An asparagine sits in a loop of the target, the Enterobacterales cell envelope biogenesis protein OmpA, where both chains of an antibody Fv reach it at once. Everything said here about binding is deduced from computed structures, with nothing measured.

Target: MANFSRAQIETQIRAQLVREGIPDDVARSAAGRGADHYLSRPNATIASSIAIAKTYAKPLKRVKGKPDRPHVPGRRMGRR

Starting antibody: VH: QITLKESGPTLVKPTQTLTLTCTVSGFSLTSSAVHWIRQPPGKALEWLGVINHNDLKHYNAAFMSRLTITKDNSKNQVVLTMNNMDPVDTATYYCARQTVFNSGLDYWGQGTLVTVSS VL: DIQMTQSPSSLSASVGDRVTITCKASQDVIEFLAWYQQKPGKAPKLLIYDASNRATGVPDRFSGSGYGTDFTFTISSLQPEDIATYFCQQTLDTPTTFGQGTKLEIK

Folding the sequences together gives this model.
Amino acid sequence: MANFSRAQIETQIRAQLVREGIPDDVARSAAGRGADHYLSRPNATIASSIAIAKTYAKPLKRVKGKPDRPHVPGRRMGRR
Amino acid sequence: QITLKESGPTLVKPTQTLTLTCTVSGFSLTSSAVHWIRQPPGKALEWLGVINHNDLKHYNAAFMSRLTITKDNSKNQVVLTMNNMDPVDTATYYCARQTVFNSGLDYWGQGTLVTVSS
Amino acid sequence: DIQMTQSPSSLSASVGDRVTITCKASQDVIEFLAWYQQKPGKAPKLLIYDASNRATGVPDRFSGSGYGTDFTFTISSLQPEDIATYFCQQTLDTPTTFGQGTKLEIK
Repeated sequence: MANFSRAQIETQIRAQLVREGIPDDVARSAAGRGADHYLSRPNATIASSIAIAKTYAKPLKRVKGKPDRPHVPGRRMGRR
Repeated sequence: QITLKESGPTLVKPTQTLTLTCTVSGFSLTSSAVHWIRQPPGKALEWLGVINHNDLKHYNAAFMSRLTITKDNSKNQVVLTMNNMDPVDTATYYCARQTVFNSGLDYWGQGTLVTVSS
Repeated sequence: DIQMTQSPSSLSASVGDRVTITCKASQDVIEFLAWYQQKPGKAPKLLIYDASNRATGVPDRFSGSGYGTDFTFTISSLQPEDIATYFCQQTLDTPTTFGQGTKLEIK
């Protein structure tokens, strides 16, 4: 009961992030970070792992204003 | 009924090793973490360390050179060993449970006062 | 390490008063803060976990709020049996750390 596999933890966290409106590709990446927390910290809970995952997802939720400059034919691609 | 109980010697001489056993009932050590905390008389709580359901451990850096936490899941026991005891280590020692679902320490033992004197 | 600064260190109030205790974390602990009651000669008792969730069997006059670094514990109407010392604990990271406590007395 207590020994969740990494895959099980990632699935739980990813599903919760998607339910909260985070795009699935961002949720997948952030869920990996949440699973790292769960598996490496003796006091981690499911809730704290989801919360940690959210901190990694926050910068990726930002609405891109614009690419800031053209590359050869256009502007710099948004990274943020 | 969920219970934790600390047992071991109540009087220890300076330089001796303290061994305390936390015996748990009503839950499995394979599904919870157990923390050790102490409280010197009239003072704040001091966290000593934790062992979780997967046998991951963390010790407070102030004590880690002389502190060991082990457990036996089949005997429902968690053991604290603290070397080189000193009068400043006089305190009530507690074991407490943490589940994987919430971060609080929801059940505590009654505590055992350990006095270190010559 | 995350340090917890609890205030006030002591307080005296009348039965029926609203009592507020605060706890500040030196780093962001999200919602992972617990509150405990400790009566003389007894082990601490968990009242609030994850900032605002009441533990089982805890009367609803006890509540918690906060997020990040600033947390508040409230007793909405103080009762005679609430004489105790109250502690906060950050529960996000190890070493998990406790506030120094607030001694509550009834005048």

Numbering runs sequentially along each chain, and residues without a heavy-chain or light-chain label belong to the target. The asparagine is Asn43, and its loop, Arg41 to Thr45, leads into a helix that faces the light chain.

Problem: Heavy-chain serine 103, in CDR-H3, only grazes Thr45. What happens on changing it to arginine?

Solution: Predicted affinity decreases. No reliable pose emerges, so we can only suspect that arginine is too large for this spot.

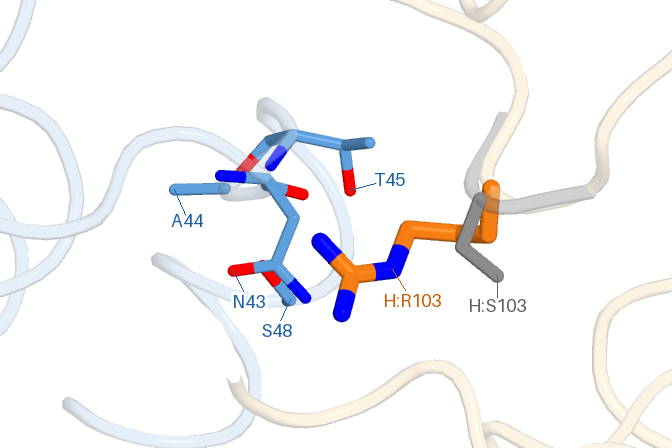
Heavy-chain serine 103 to arginine, overlaid on the earlier pose near Asn43 and Thr45, with the old side chain gray, the new one orange and target residues blue. Throughout, dashed lines are the polar contacts of just the one model drawn; the text counts only contacts that most of the models share.

Problem: Light-chain Asp93, in CDR-L3, forms a salt bridge with Arg41. What if we pair light-chain aspartate 93 to serine with heavy-chain serine 103 to phenylalanine, beside Thr45?

Solution: There is a large decrease in predicted affinity, and the pose is uncertain. Removing the charge pair and crowding the loop are both plausible causes.

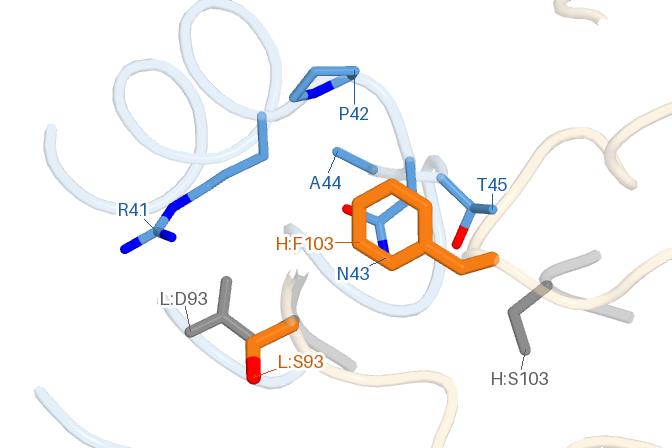
Light-chain aspartate 93 to serine and heavy-chain serine 103 to phenylalanine, overlaid on the earlier pose along Arg41 to Thr45.

Problem: In CDR-H2, heavy-chain asparagine 52 rests against Pro42 and hydrogen-bonds to its backbone. How does glycine fare here?

Solution: Predicted affinity holds about level. Glycine hardly reaches Pro42, and a backbone hydrogen bond to Asn43 shifts from light-chain Thr91 to light-chain Leu92. The side chain seems dispensable, but the starting antibody remains the best design so far.

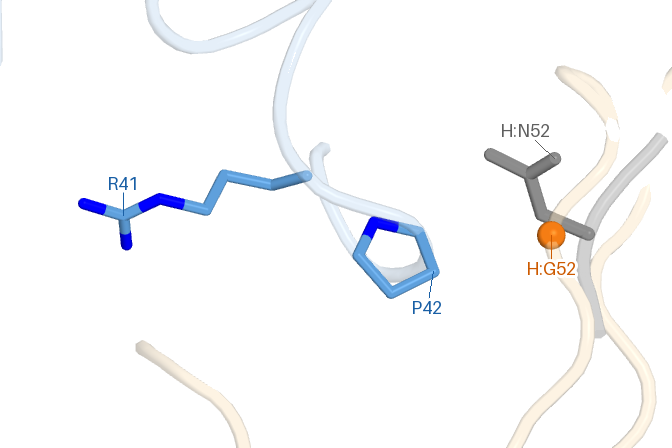
Heavy-chain asparagine 52 to glycine, beside Arg41 and Pro42.

Problem: Heavy-chain glutamine 98, in CDR-H3, lies against Asn43 and hydrogen-bonds to its backbone. What does a change to arginine do?

Solution: Predicted affinity increases, making this the best design so far. Arginine hydrogen-bonds to Asn43 and the backbones of Pro42 and Ala44, while lying along Asn43 and Thr45. Heavy-chain His35 gains a hydrogen bond to Asn43 and heavy-chain His53 engages Tyr38, though heavy-chain Val50 leaves Pro42. Fuller coverage of the loop probably explains the gain.

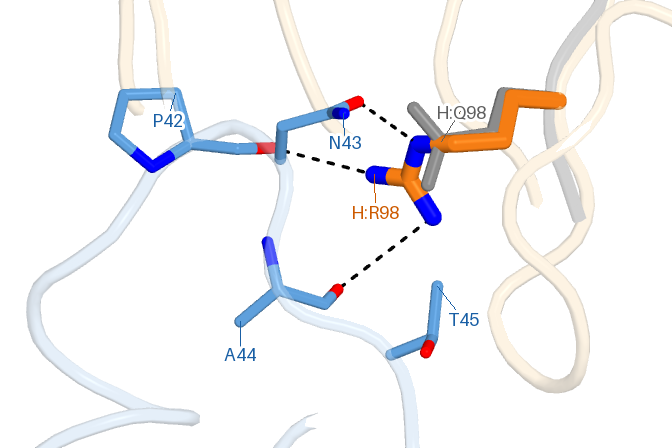
Heavy-chain glutamine 98 to arginine along Pro42 to Thr45, with the old antibody overlaid on the new pose.

Problem: Heavy-chain His58, in CDR-H2, brushes Pro42 and Arg80, while light-chain Ile30, in CDR-L1, contacts Ala51 and Pro73. What follows from heavy-chain histidine 58 to tyrosine with light-chain isoleucine 30 to tryptophan?

Solution: Predicted affinity decreases sharply, leaving no dependable pose. Either larger aromatic side chain might crowd the interface.

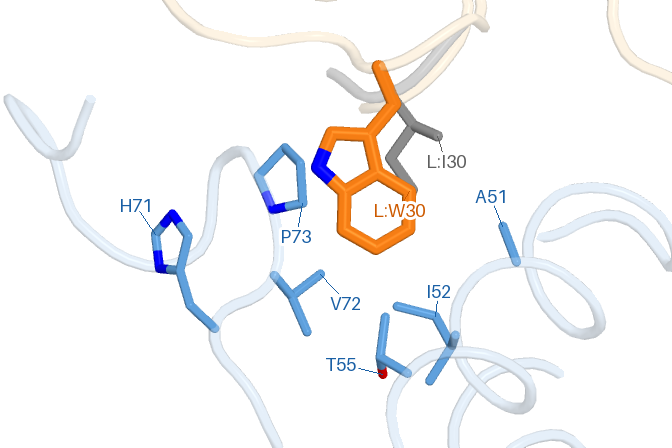
Light-chain isoleucine 30 to tryptophan, near Ala51, Ile52, Thr55 and Pro73.

Problem: Heavy-chain Asn102, in CDR-H3, skims Thr45 and Ala47. What about heavy-chain asparagine 102 to aspartate, together with light-chain isoleucine 30 to threonine at the contact with Ala51 and Pro73?

Solution: The decrease in predicted affinity is large, and the mutant cannot be placed reliably. Threonine offers less nonpolar surface and aspartate may bring an unpaired charge, so either could be responsible.

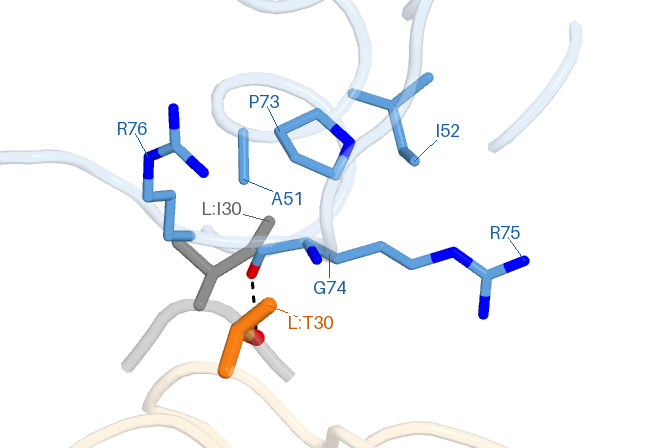
Light-chain isoleucine 30 to threonine, near Ala51, Ile52 and Pro73.

Problem: Light-chain Thr96, in CDR-L3, sits against Asn43, and light-chain Ile30 still meets Ala51 and Pro73. How do light-chain threonine 96 to tyrosine and light-chain isoleucine 30 to leucine fare together?

Solution: Predicted affinity decreases steeply, with no trustworthy pose. A bulky ring beside Asn43 looks more disruptive than an exchange between similar aliphatic residues, though this mutant cannot separate them.

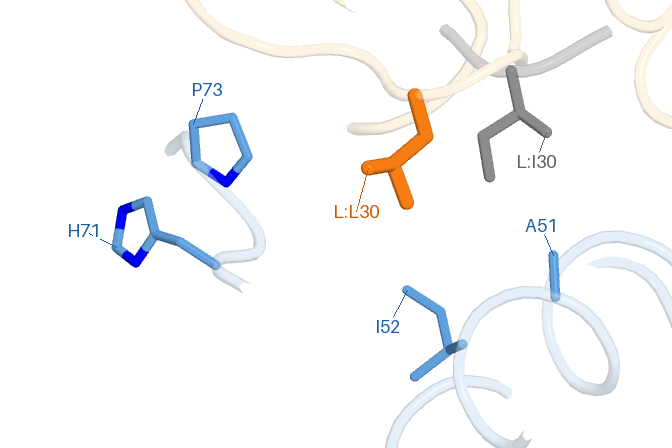
Light-chain isoleucine 30 to leucine, near Ala51, Ile52, His71 and Pro73.

Problem: Heavy-chain Thr30, in CDR-H1, grazes Ala2 and Asn3, and light-chain Phe32, in CDR-L1, covers Ala47, Ser48 and Ala51. What comes of heavy-chain threonine 30 to leucine with light-chain phenylalanine 32 to isoleucine?

Solution: Predicted affinity is essentially unchanged, and neither change is kept. Heavy-chain Leu30 stays peripheral. Light-chain Ile32 holds Ser48 and Ala51 but loses Ala47, while light-chain Ile30 and Leu92 both reach the target's Ile52. The helix apparently does not require an aromatic partner.

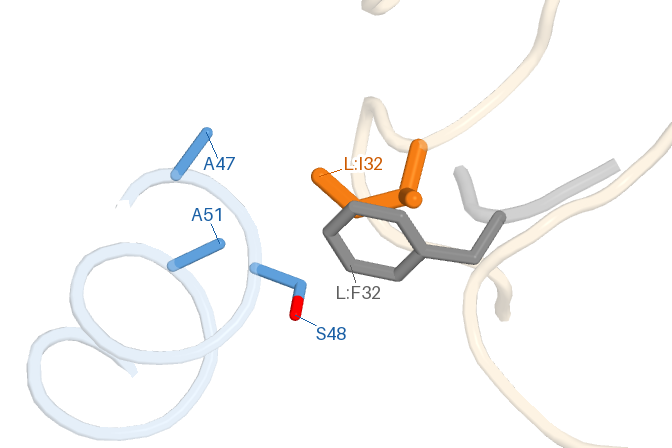
Light-chain phenylalanine 32 to isoleucine, beside Ala47, Ser48 and Ala51.

Problem: In CDR-L3, light-chain Thr94 touches Asn43 and makes a backbone hydrogen bond to Arg80, which light-chain Pro95 just brushes. What if we change light-chain threonine 94 to leucine and light-chain proline 95 to tyrosine?

Solution: The pair decreases predicted affinity. The backbones of light-chain Asp93 and Leu94 now bond to Asn43, and the tyrosine grazes it. However, heavy-chain His35 and Arg98 lose their hydrogen bonds to Asn43, and heavy-chain Asn52 loses its bond to Pro42. Reshaping CDR-L3 seems to disturb the heavy chain's hold on the same loop.

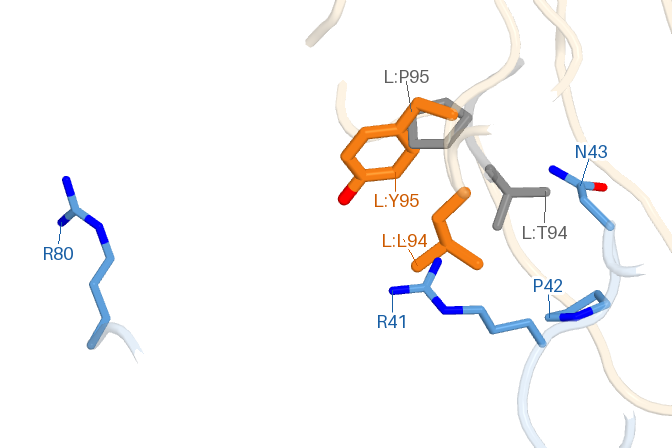
Light-chain threonine 94 to leucine and proline 95 to tyrosine, near Asn43 and Arg80.

Problem: Heavy-chain serine 31, in CDR-H1, makes glancing contact with Ala2. What does threonine do here?

Solution: Predicted affinity scarcely moves, so serine stays. Threonine finds no lasting contact, suggesting that its extra methyl group has little to act on.

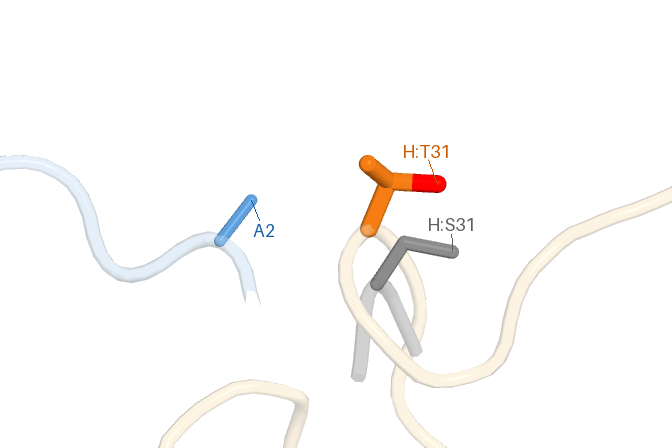
Heavy-chain serine 31 to threonine, near Ala2.

Problem: Heavy-chain Arg98 spans Pro42 to Thr45, and the backbone of light-chain Thr91, in CDR-L3, bonds to Asn43. What follows from heavy-chain arginine 98 to glutamine with light-chain threonine 91 to serine?

Solution: Predicted affinity decreases greatly. Serine preserves the backbone bond, but glutamine contacts only Asn43. Heavy-chain Val50 regains Pro42, while heavy-chain His35 and His53 lose their bonds to Asn43 and Tyr38, and heavy-chain Phe101 leaves Ile46. Reduced loop coverage probably matters, although the serine may add to the loss.

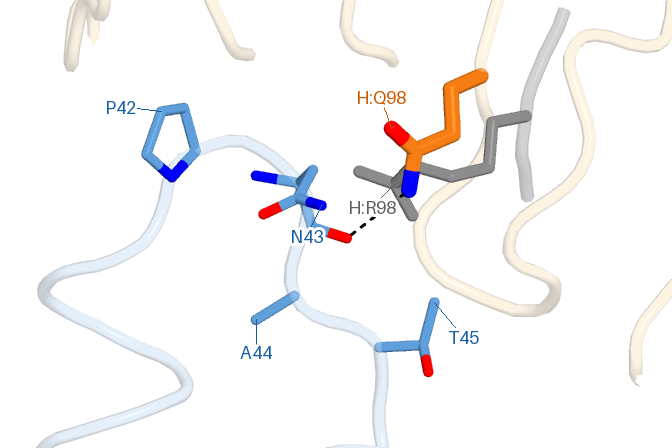
Heavy-chain arginine 98 to glutamine, along Pro42 to Thr45.

Problem: Heavy-chain Ser31 skims Ala2, and heavy-chain His58 skims Pro42 and Arg80. What happens with heavy-chain serine 31 to aspartate and heavy-chain histidine 58 to glycine?

Solution: Together they increase predicted affinity, and both join the best design so far. Aspartate settles against Ala2, glycine hardly meets Pro42, and heavy-chain Val50 returns to Pro42. The gain could come from the Ala2 contact, extra room around Pro42, or both.

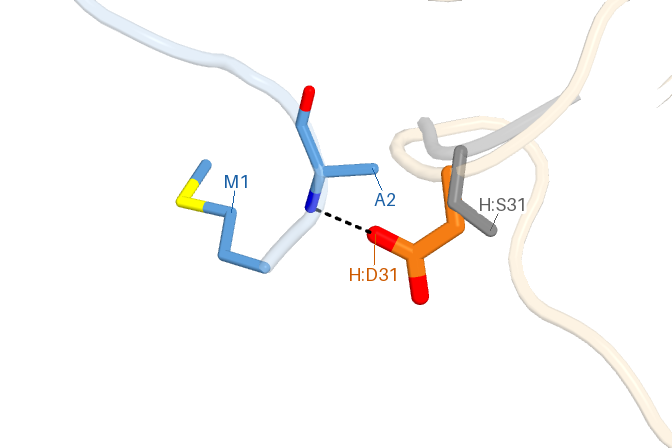
Heavy-chain serine 31 to aspartate, beside Met1 and Ala2.

Problem: Light-chain aspartate 28, in CDR-L1, lies against Pro73 and shares a backbone hydrogen bond with Gly74. How does asparagine compare?

Solution: Predicted affinity stays about the same, and aspartate is retained. Asparagine has no persistent target contact, so these interactions probably contribute little.

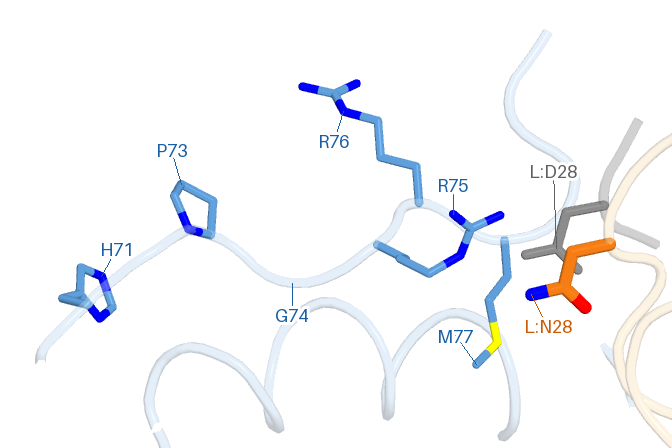
Light-chain aspartate 28 to asparagine, near Pro73, Gly74 and Arg76.

Problem: Light-chain Ile30 contacts Ala51 and Pro73, and light-chain Phe32 covers Ala47, Ser48 and Ala51. What if we combine light-chain isoleucine 30 to leucine with light-chain phenylalanine 32 to leucine?

Solution: Predicted affinity increases, and both changes are carried forward. Light-chain Leu30 lies along Ala51, Ile52 and Thr55, while light-chain Leu32 holds Ser48 and Ala51. Heavy-chain His53 bonds to the Ala2 backbone and heavy-chain Ser103 to Thr45. Heavy-chain Arg98 shifts its Asn43 bond to the backbone, and heavy-chain His35 loses its own. The two leucines probably fit the helix better as a pair, which also casts suspicion on light-chain Tyr96 in the earlier leucine mutant.

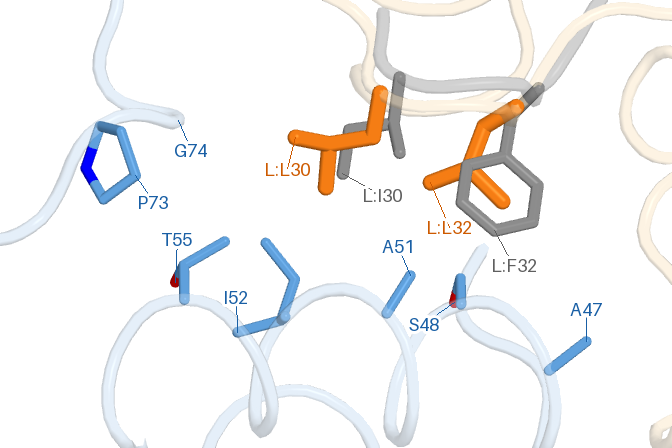
Light-chain isoleucine 30 to leucine and phenylalanine 32 to leucine, beside Ser48, Ala51, Ile52 and Thr55.

Problem: Heavy-chain Arg98 bonds to the backbone from Pro42 to Ala44, and light-chain Leu30 meets Ala51, Ile52 and Thr55. What comes of heavy-chain arginine 98 to aspartate with light-chain leucine 30 to methionine?

Solution: A large decrease in predicted affinity follows, with no reliable pose. A short, negative side chain should suit backbone carbonyls poorly, but this mutant alone cannot clear the methionine.

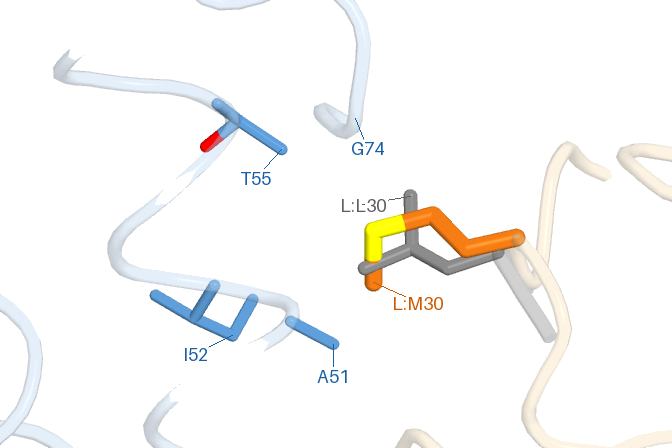
Light-chain leucine 30 to methionine, overlaid on the earlier pose near Ala51, Ile52 and Thr55.

Problem: Heavy-chain His53, in CDR-H2, touches and hydrogen-bonds to Ala2 and Tyr38, while heavy-chain Ser103 bonds to Thr45. What about heavy-chain histidine 53 to isoleucine with heavy-chain serine 103 to alanine?

Solution: Predicted affinity is much as before, and neither change is adopted. Isoleucine keeps only the packing against Ala2, and alanine just grazes Thr45. The lost hydrogen bonds seem to offer little net benefit, perhaps because water can replace them.

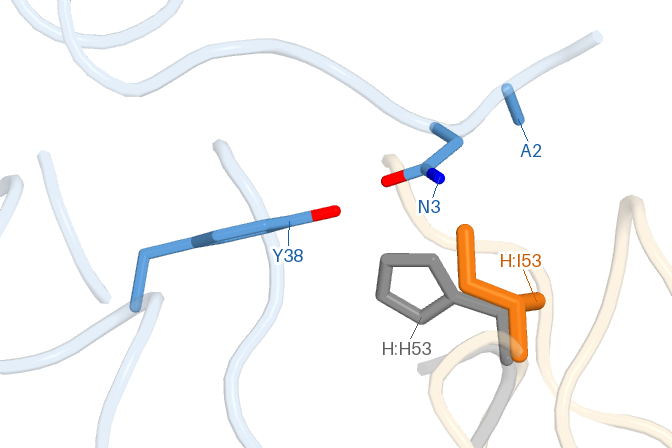
Heavy-chain histidine 53 to isoleucine, near Ala2, Asn3 and Tyr38.

Problem: Heavy-chain Arg98 still spans Pro42 to Thr45, and light-chain Leu30 still lines the helix. What comes of heavy-chain arginine 98 to leucine with light-chain leucine 30 to methionine?

Solution: Predicted affinity remains about level, so the best design so far stands. Methionine keeps the helix contacts, and heavy-chain Leu98 lies against Asn43 and Thr45 without arginine's hydrogen bonds, though light-chain Thr96 leaves Asn43. Packing that extends to Thr45 may therefore matter more than positive charge. Since both mutants carry methionine, the earlier large loss points to heavy-chain Asp98.

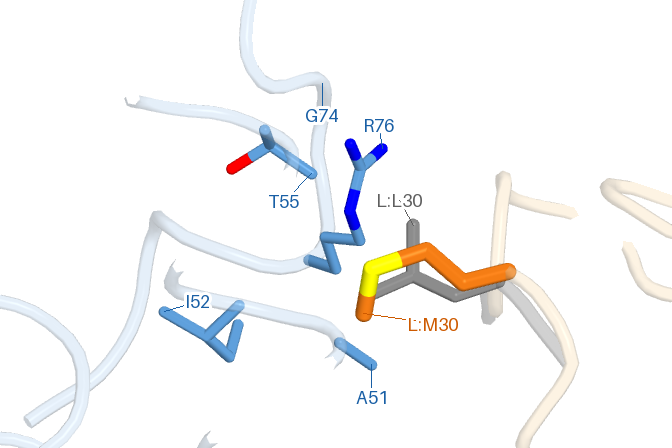
Light-chain leucine 30 to methionine, beside Ala51, Ile52 and Thr55.

Problem: Heavy-chain phenylalanine 101, in CDR-H3, contacts Phe4 and Ile46 and shares a backbone hydrogen bond with Ala47. What does leucine do here?

Solution: There is little change in predicted affinity, and phenylalanine stays. Leucine loses Phe4, and heavy-chain His53 loses its bond to Ala2. The Ile46 contact and the backbone bond survive, and they appear to be enough.

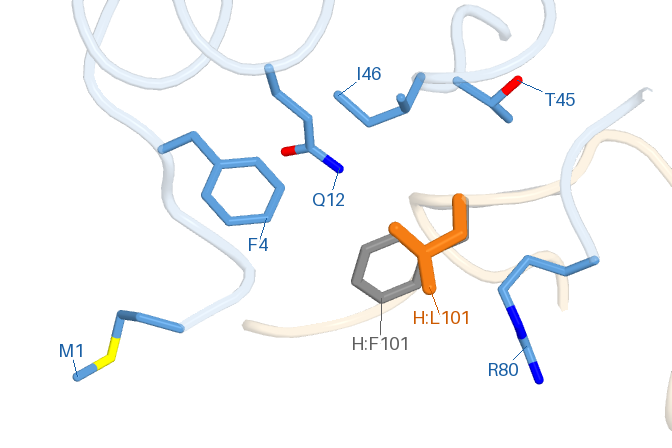
Heavy-chain phenylalanine 101 to leucine, near Phe4, Thr45 and Ile46.

The best design overall combines heavy-chain Asp31, Gly58 and Arg98 with light-chain Leu30 and Leu32. Its interface is confidently modelled, and its predicted affinity is far above that of the starting antibody.

Final antibody: VH: QITLKESGPTLVKPTQTLTLTCTVSGFSLTDSAVHWIRQPPGKALEWLGVINHNDLKGYNAAFMSRLTITKDNSKNQVVLTMNNMDPVDTATYYCARRTVFNSGLDYWGQGTLVTVSS VL: DIQMTQSPSSLSASVGDRVTITCKASQDVLELLAWYQQKPGKAPKLLIYDASNRATGVPDRFSGSGYGTDFTFTISSLQPEDIATYFCQQTLDTPTTFGQGTKLEIK

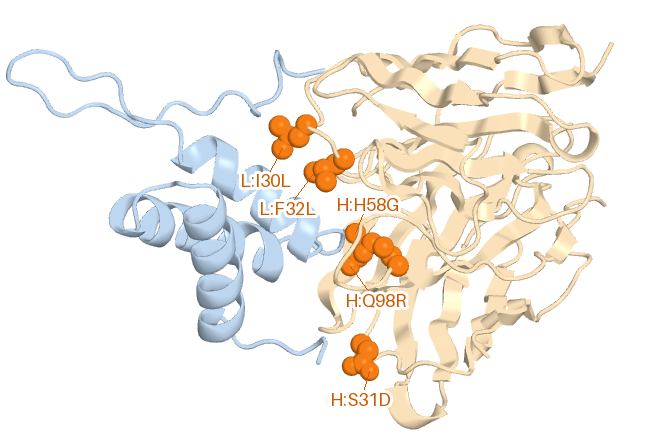
The whole final complex, with the target pale blue, the antibody pale orange and side chains that differ from the start as orange spheres.

What, then, does this target want? The predictions favor a binder that surrounds the Asn43 loop with both chains. Heavy-chain position 98 does best with a side chain that covers Asn43 and Thr45, as arginine and leucine do. Light-chain positions 91 to 96 supply backbone hydrogen bonds, compact threonines beside Asn43 and an aspartate for Arg41. Along the helix, heavy-chain positions 100 and 101 bond backbone to backbone with Ile46 and Ala47, with a hydrophobic side chain at the latter position resting on Ile46. Paired leucines are favored at light-chain positions 30 and 32, as is heavy-chain Asp31 together with heavy-chain Gly58.

Several hydrogen bonds, including those of heavy-chain Asn52, His53 and Ser103, appear optional. The predictions disfavor aspartate or glutamine at heavy-chain position 98, bulk at heavy-chain position 103, and the mutants with larger residues at light-chain positions 94 to 96. Tryptophan or threonine at light-chain position 30 and removal of the Arg41 salt bridge also call for caution, although each appears only alongside another change.